# Reshaping a minibinder against an IS630 family transposase

The binder covers a surface of a bacterial IS630 family transposase where helices and loops bring aromatic and aliphatic side chains together with charged ones.

Target sequence: MWCVAELNPDYIEKMEDVLATYEKPYTPAEPVVCLDEKPVSLHADVRPPIPARPGRIAKRDNEYKRCGTANVFSAAEPKAGRHFTLPTPHRSAPEFAKALDTIVSSYPSARTIHVVMDNLNIHGRKSLTDYFGDHRGGSVWNRLTVHYTPKHGSWLNQAEIEISLFSRQCLGKRRIPTLAILRRESRAWNRQVNRDRVKINWRFTPRSARAKFGYKRNVFMRSKN

Starting binder, 63 residues: NDDDDDEEEPELYQKLFIVALDLSQEMGISLAEAFRLAVEFARNNPEVTDIDEIVERIKALLS

This is the structural model for those sequences.
């Protein structure tokens, strides 16, 4: 049984803006970057893992020690296969400002940088100007064309796909006890995924969406663009 | 945790968007209107969770 919220009037407008942004033809002059954050629980093993031996299997103790929570700013330019993986001690306005500056600095020749993200209170101009000052912070922010996802609209953000990829390929089932180790592992993964230019496919065409959900209904005659 | 349950919410809206794509294509209505209809149907019929059934039910209502 589904629990569906009533959509406010601006939901559709924001949804259409994001979808239109994704449909723009690729050009390096106007990159589209999707940004989100992932909290990462830091865990240490209570006891050392028991390594595999002849006649014995490897063991990891089910008990673990919680060592706090870190944050990862995760962004991707889906059509270019460019990725940003930026661990921070917490999700704060200063850390967002620095992450956004890093992303913007990667596009020195862009006419504008389209950024898709939710409307979290730190995701605004003020975070940049508070941290970098009015001139520099404003200059960084002015490089952007921002497309906020609506409330209940996280499904629209392709950064969710990036976060899923990061979680599976970098974090896996490992216990990561410190921010320093998280940064090391994230950097290694980020270098690999950028070297391979791993693109993110927008899943919400009829064909790809049907494949994801195991949708059995016959495909209609296709003539749409 | 509530964060894990939030993963179900994005999947719900993804499925309603698939309904909207099918409706828009089949009925010749805008994607925005189709999505609004899909969300409204799901709110009024929370027990109906099969995408194909939702599409057919909405098409019948529009006929």
């Amino acid at each position: 049984m589904w629990c569906v919220a009533e959509l406010n009037p601006d939901y559709i407008e924001k949804m259409e803006d994001v979808l239109a942004t994704y449909e723009k033809p690729y050009t390096p002059a106007e990159p589209v970057v999707c940004l989100d954050e992932k909290p990462v629980s830091l865990h240490a093993d209570v006891r050392p893992p028991i390594p595999a031996r002849p006649g014995r299997i490897a063991k990891r103790d089910n008990e673990y020690k919680r060592c706090g929570t870190a944050n990862v700013f995760s962004a991707a330019e889906p059509k270019a296969g460019r990725h940003f993986t930026l661990p921070t001690p917490h999700r704060s306005a200063p850390e967002f400002a620095k992450a956004l500056d890093t992303i913007v600095s990667s596009y020195p020749s862009a006419r504008t940088i389209h950024v898709v993200m939710d409307n979290l209170n730190i995701h605004g101009r003020k975070s940049l100007t508070d941290y970098f000052g009015d001139h520099r912070g404003g200059s960084v922010w002015n490089r952007l064309t921002v497309h906020y996802t609506p409330k209940h609209g996280s499904w629209l953000n392709q950064a969710e796909i990036e976060i899923s990829l990061f979680s599976r390929q970098c974090l896996g089932k490992r216990r990561i006890p410190t921010l320093a180790i998280l940064r090391r592992e994230s950097r290694a993964w980020n270098r690999q995924v950028n070297r391979d230019r791993v693109k993110i496919n927008w899943r919400f065409t009829p064909r790809s969406a049907r494949a994801k959900f195991g949708y059995k209904r016959n495909v209609f005659m296709r003539s749409k663009n | 945790n509530d964060d894990d349950d939030d993963e179900e919410e994005p999947e719900l809206y993804q499925k309603l968007f698939i309904v909207a794509l099918d409706l828009s294509q089949e009925m010749g209505i805008s994607l925005a209107e189709a999505f609004r209809l899909a969300v409204e149907f799901a709110r009024n019929n929370p027990e109906v969770t099969d995408i194909d059934e939702i599409v057919e039910r909405i098409k019948a209502l529009l006929s």

All structures and outcomes here are computed, so experiments might tell a different story. Each variant makes replacements in the binder that is the running best, initially the starting design.

## 1. R43D and E47D

Q: Binder R43, in helix 2, forms a salt bridge with target E6 and a hydrogen bond to the target V4 backbone. Binder loop residue E47 grazes target M1. What do R43D and E47D do?

A: The predicted effect is strongly negative, and no reliable pose emerges. Aspartate at 43 may be repelled by target E6, though E47D could contribute.

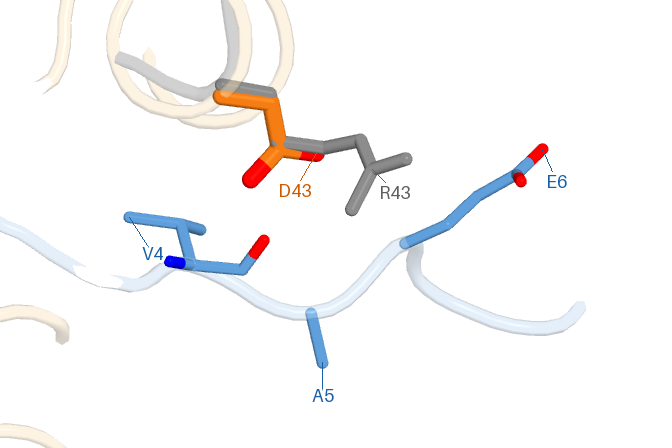
R43D near target V4, A5 and E6, with the old side chain gray, the new one orange and target residues blue. Throughout, dashed lines are the polar contacts of just the one model drawn; the text counts only contacts that most of the models share.

## 2. D22E and R36Y

Q: Binder D22, in helix 1, pairs with target R210, while binder R36, in helix 2, has no lasting contact. How do D22E and R36Y fare?

A: The calculation favors them, making this the running best. In a shifted pose, binder E22 meets target P206 and pairs with R210 and R222, perhaps through its longer reach. Binder Y36 brushes target E16.

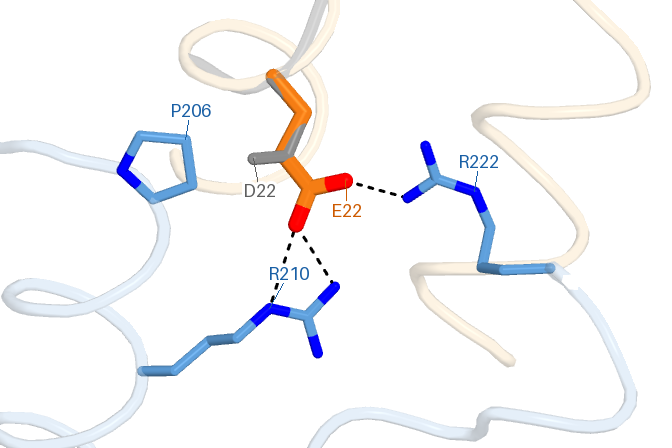
D22E with target P206, R210 and R222.

## 3. F17Y and Q25F

Q: In helix 1, binder F17 nestles among target M15, L19, W155, W202 and F204, and binder Q25 meets target P206. What follows from F17Y and Q25F?

A: They are predicted to be very harmful, leaving the binder's placement uncertain. Burying a hydroxyl among nonpolar groups may be costly, as may extra bulk at 25.

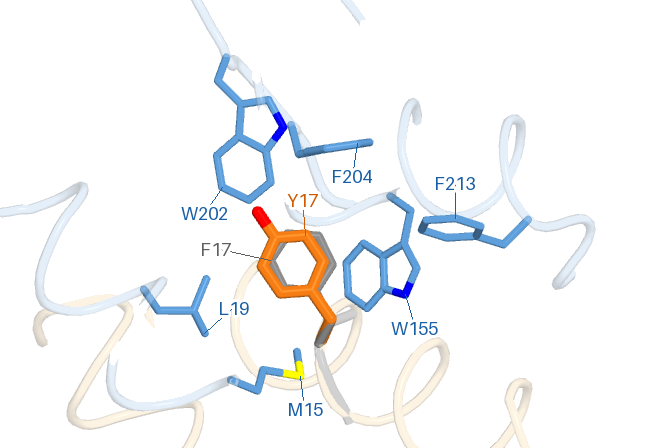
F17Y among target M15, L19, W155, W202 and F204.

## 4. F35Q and D52F

Q: Binder F35, in helix 2, lies against target M15, E16 and L19. Binder D52, in helix 3, pairs with target R210 and R222. What about F35Q and D52F?

A: The variant is heavily disfavored and has no dependable pose. It probably sacrifices both nonpolar packing and charge pairing.

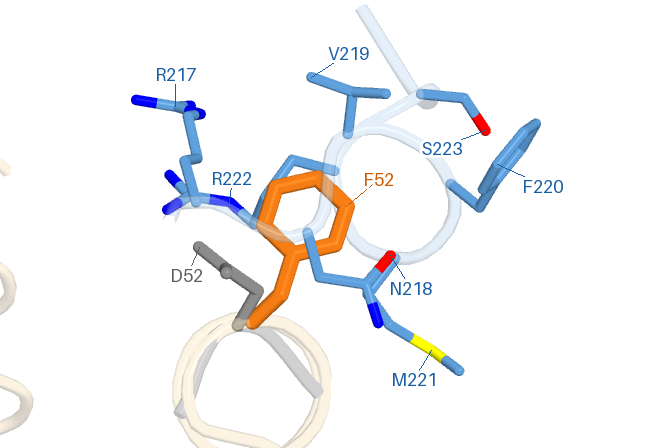
D52F beside target R217, N218, M221 and R222.

## 5. A32L and I54V

Q: Binder A32, in helix 2, touches target A20 and E23, and binder I54, in helix 3, skims target W2. What comes of A32L and I54V?

A: They are predicted to be harmless but bring no gain, so the running best stays. Binder L32 reaches target E16, possibly offsetting lost contacts with target W2 and E6.

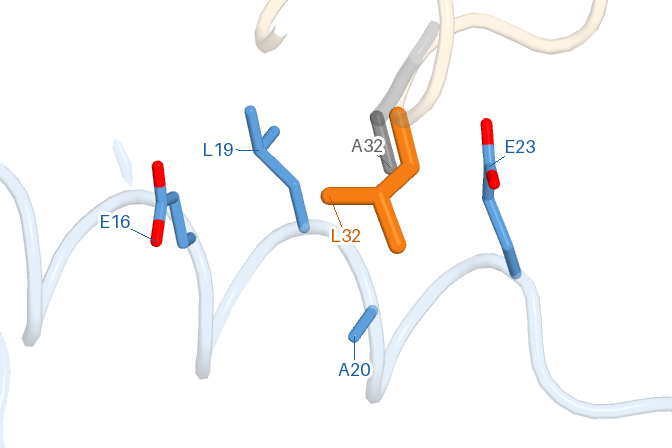
A32L with target E16, L19, A20 and E23.

## 6. I18W and A42V

Q: Binder I18, in helix 1, rests against target A209, R210 and Y215, and binder A42, in helix 2, against target L7. How do I18W and A42V perform?

A: The predicted effect is negative, with no trustworthy pose. Either larger side chain might crowd an occupied space.

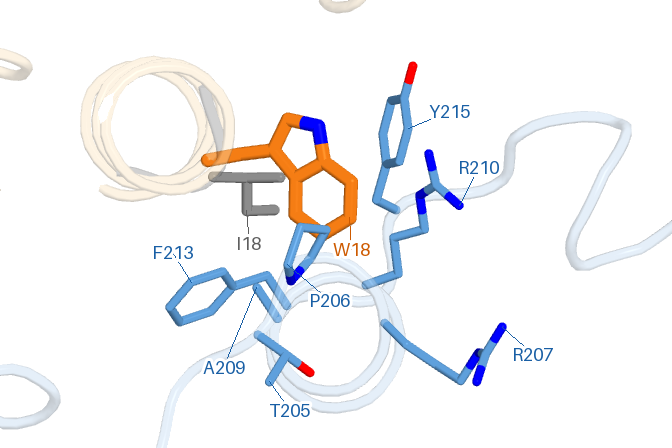
I18W near target A209, R210 and Y215.

## 7. Y13D and I18V

Q: Binder Y13, in helix 1, contacts target Y11 and I12 and hydrogen-bonds to the target backbone at E6 and N8. Binder I18 still meets target A209, R210 and Y215. What do Y13D and I18V bring?

A: The calculation strongly disfavors them and cannot place the binder reliably. Both side chains shrink, which likely removes useful packing.

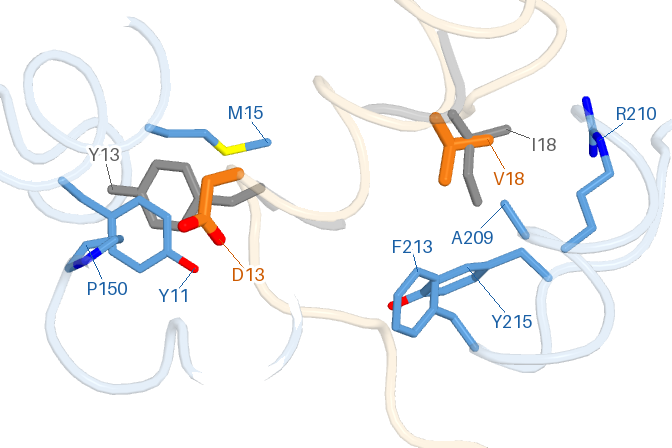
Y13D and I18V with target Y11, M15, A209 and Y215.

## 8. K15F and R43K

Q: Binder K15, in helix 1, lies along target W2 and Y215, and binder R43 now just grazes target L7 and I12. What happens with K15F and R43K?

A: The predicted effect is positive, and both are carried forward. Binder F15 contacts target Y215, binder K43 meets target V4, and binder D50 gains a salt bridge to target R217. Aromatic packing may help, but neither replacement is tested alone.

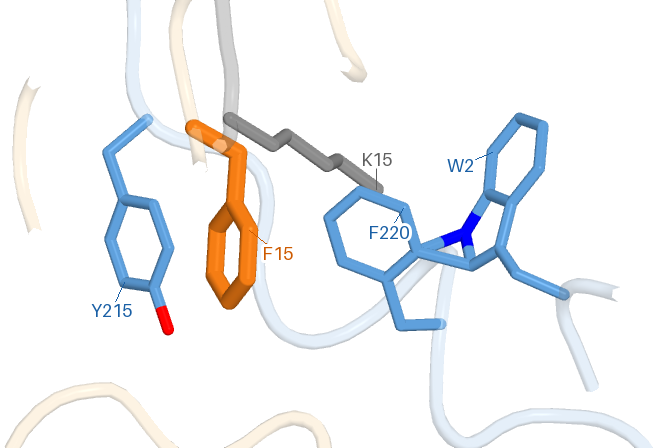
K15F with target W2, Y215 and F220.

## 9. Q25F and L31D

Q: Binder Q25 brushes target P206. Binder L31, in helix 2, touches target L19 and hydrogen-bonds through its backbone to target E23. How do Q25F and L31D turn out?

A: They are predicted to be very harmful, and no convincing pose remains. Aspartate probably suits neither nonpolar target L19 nor acidic E23, although Q25F is again a suspect.

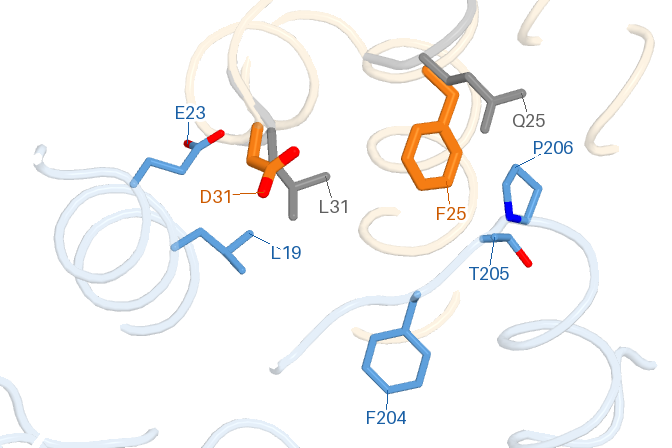
L31D and Q25F with target L19, E23 and P206.

## 10. L21Y and F35W

Q: Binder L21, in helix 1, leans on target F204, and binder F35 on target I12, M15, E16 and L19. What results from L21Y and F35W?

A: A large negative effect is predicted, with the pose unresolved. One or both sites may lack room for a bigger side chain.

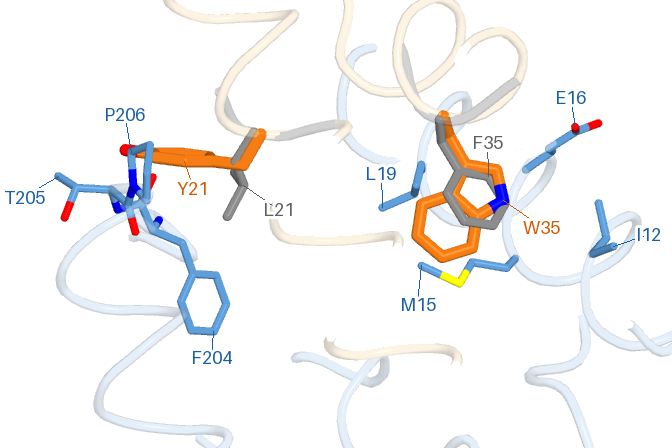
F35W and L21Y with target M15, L19 and F204.

## 11. Q14I and L31V

Q: Binder Q14, in helix 1, sits against target W155 and F213, while binder L31 adjoins target L19 and E23. What do Q14I and L31V change?

A: Predicted to be helpful, they join the running best. Binder I14 keeps both aromatic neighbors, which plausibly prefer a nonpolar partner. Binder V31 retains the backbone hydrogen bond and settles against target E23.

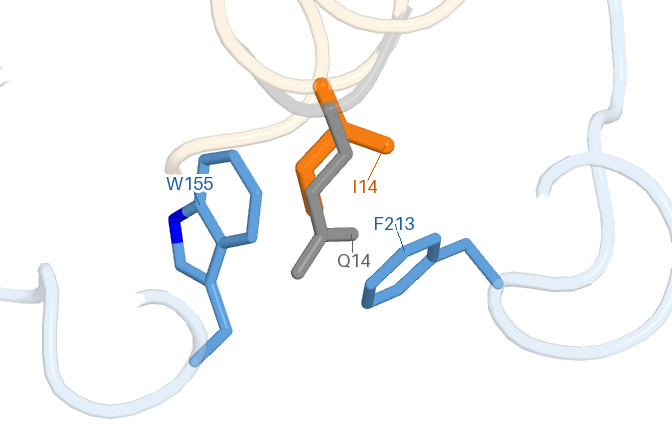
Q14I beside target W155 and F213.

## 12. P10E and Q25E

Q: Binder P10, in helix 1, contacts target W155, and binder Q25 contacts target P206. How do P10E and Q25E fare?

A: The calculation disfavors them. Both contacts persist, and binder E10 adds a salt bridge to target K216, so the contacts do not explain the result.

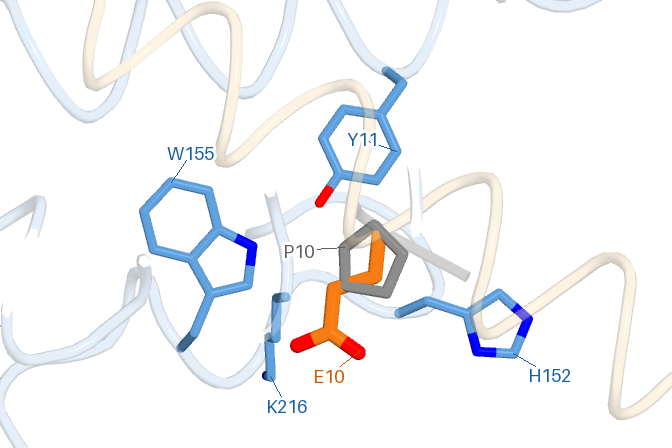
P10E with target H152, W155 and K216.

## 13. P10E and N44E

Q: Binder P10 rests on target W155, while binder N44, in helix 2, has no regular partner on the target. What about P10E with N44E?

A: The predicted effect is negative. Binder E44 stays unengaged, and binder E10 only skims target H152 and W155, so looser packing may contribute.

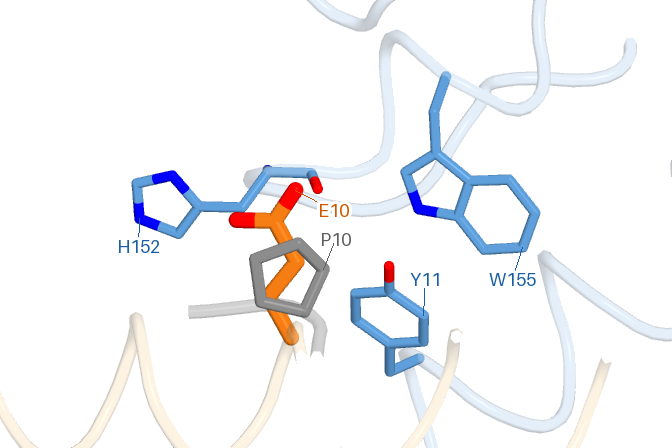
P10E near target Y11, H152 and W155.

## 14. D3K and L21H

Q: Binder D3, early in helix 1, makes no stable contact, whereas binder L21 touches target F204 and P206. What follows from D3K and L21H?

A: The variant is strongly disfavored, without a credible pose. A polar histidine at a nonpolar contact seems the likelier cause.

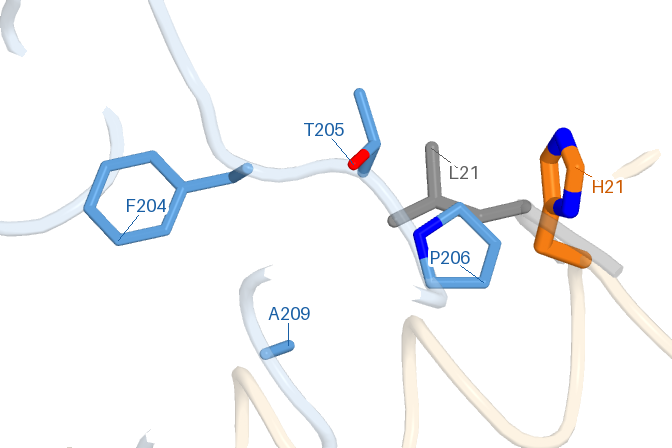
L21H beside target F204 and P206.

## 15. E9M, P10E and E40D

Q: Binder E9 (helix 1) and E40 (helix 2) lack persistent contacts, and binder P10 meets target W155. What do E9M, P10E and E40D do?

A: Together they are predicted to be very harmful. Binder M9 reaches target E6 and L7, binder E10 keeps target W155, and binder D40 remains free. These contacts leave the decline unexplained.

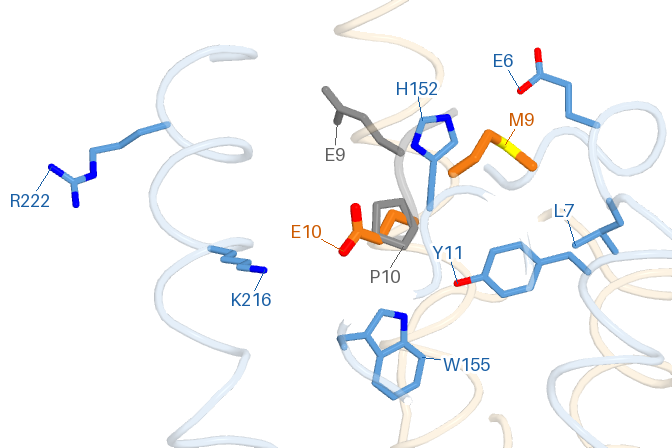
P10E and E9M with target E6, L7 and W155.

## 16. P10E, F15A and F17G

Q: Binder P10 touches target W155, binder F15 meets target W2 and F220, and binder F17 sits among target M15, L19, W155, W202 and F204. How do P10E, F15A and F17G perform?

A: The calculation favors the trio, which becomes the running best. The pose shifts: binder E10 hydrogen-bonds to target H152, binder A15 meets target Y215, and binder G17 grazes target W155. Removing two rings may let the binder reseat, since its L21, V31 and F35 now contact target W155. No single replacement can be credited.

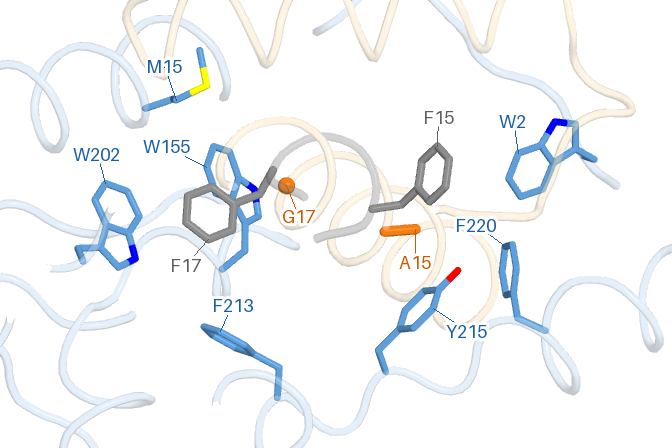
F17G and F15A with target W2, W155, W202 and Y215.

## What the predictions favor

Variant 16 is the overall best and is predicted to be far better than the start. It carries P10E, Q14I, K15A, F17G, D22E, L31V, R36Y and R43K.

Final sequence: NDDDDDEEEEELYIALGIVALELSQEMGISVAEAFYLAVEFAKNNPEVTDIDEIVERIKALLS

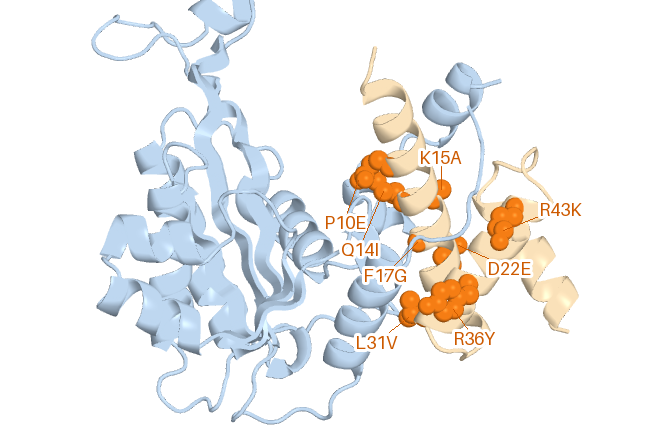
The final complex, with the target pale blue, the binder pale orange and side chains that differ from the start as orange spheres.

The predictions favor a nonpolar center. Aromatic binder residues Y13, F35 and Y36 cover target L7, Y11 and M15. Aliphatic binder residues L21 and V31 meet target W155 and W202, and binder I18 meets target Y215.

Around that center, they favor complementary charges: binder E22 and D52 with target R207, binder D6 with target K151, binder D50 with target R217, and binder K43 with target E6.

They disfavor variants with aspartate at binder positions 13, 31 or 43, resized or more polar side chains at 18, 21 or 35, or phenylalanine at 25 or 52, though each was tested alongside another replacement. Avoid transferring replacements singly, too: glutamate at binder position 10 is favored only together with small residues at 15 and 17, in a shifted pose.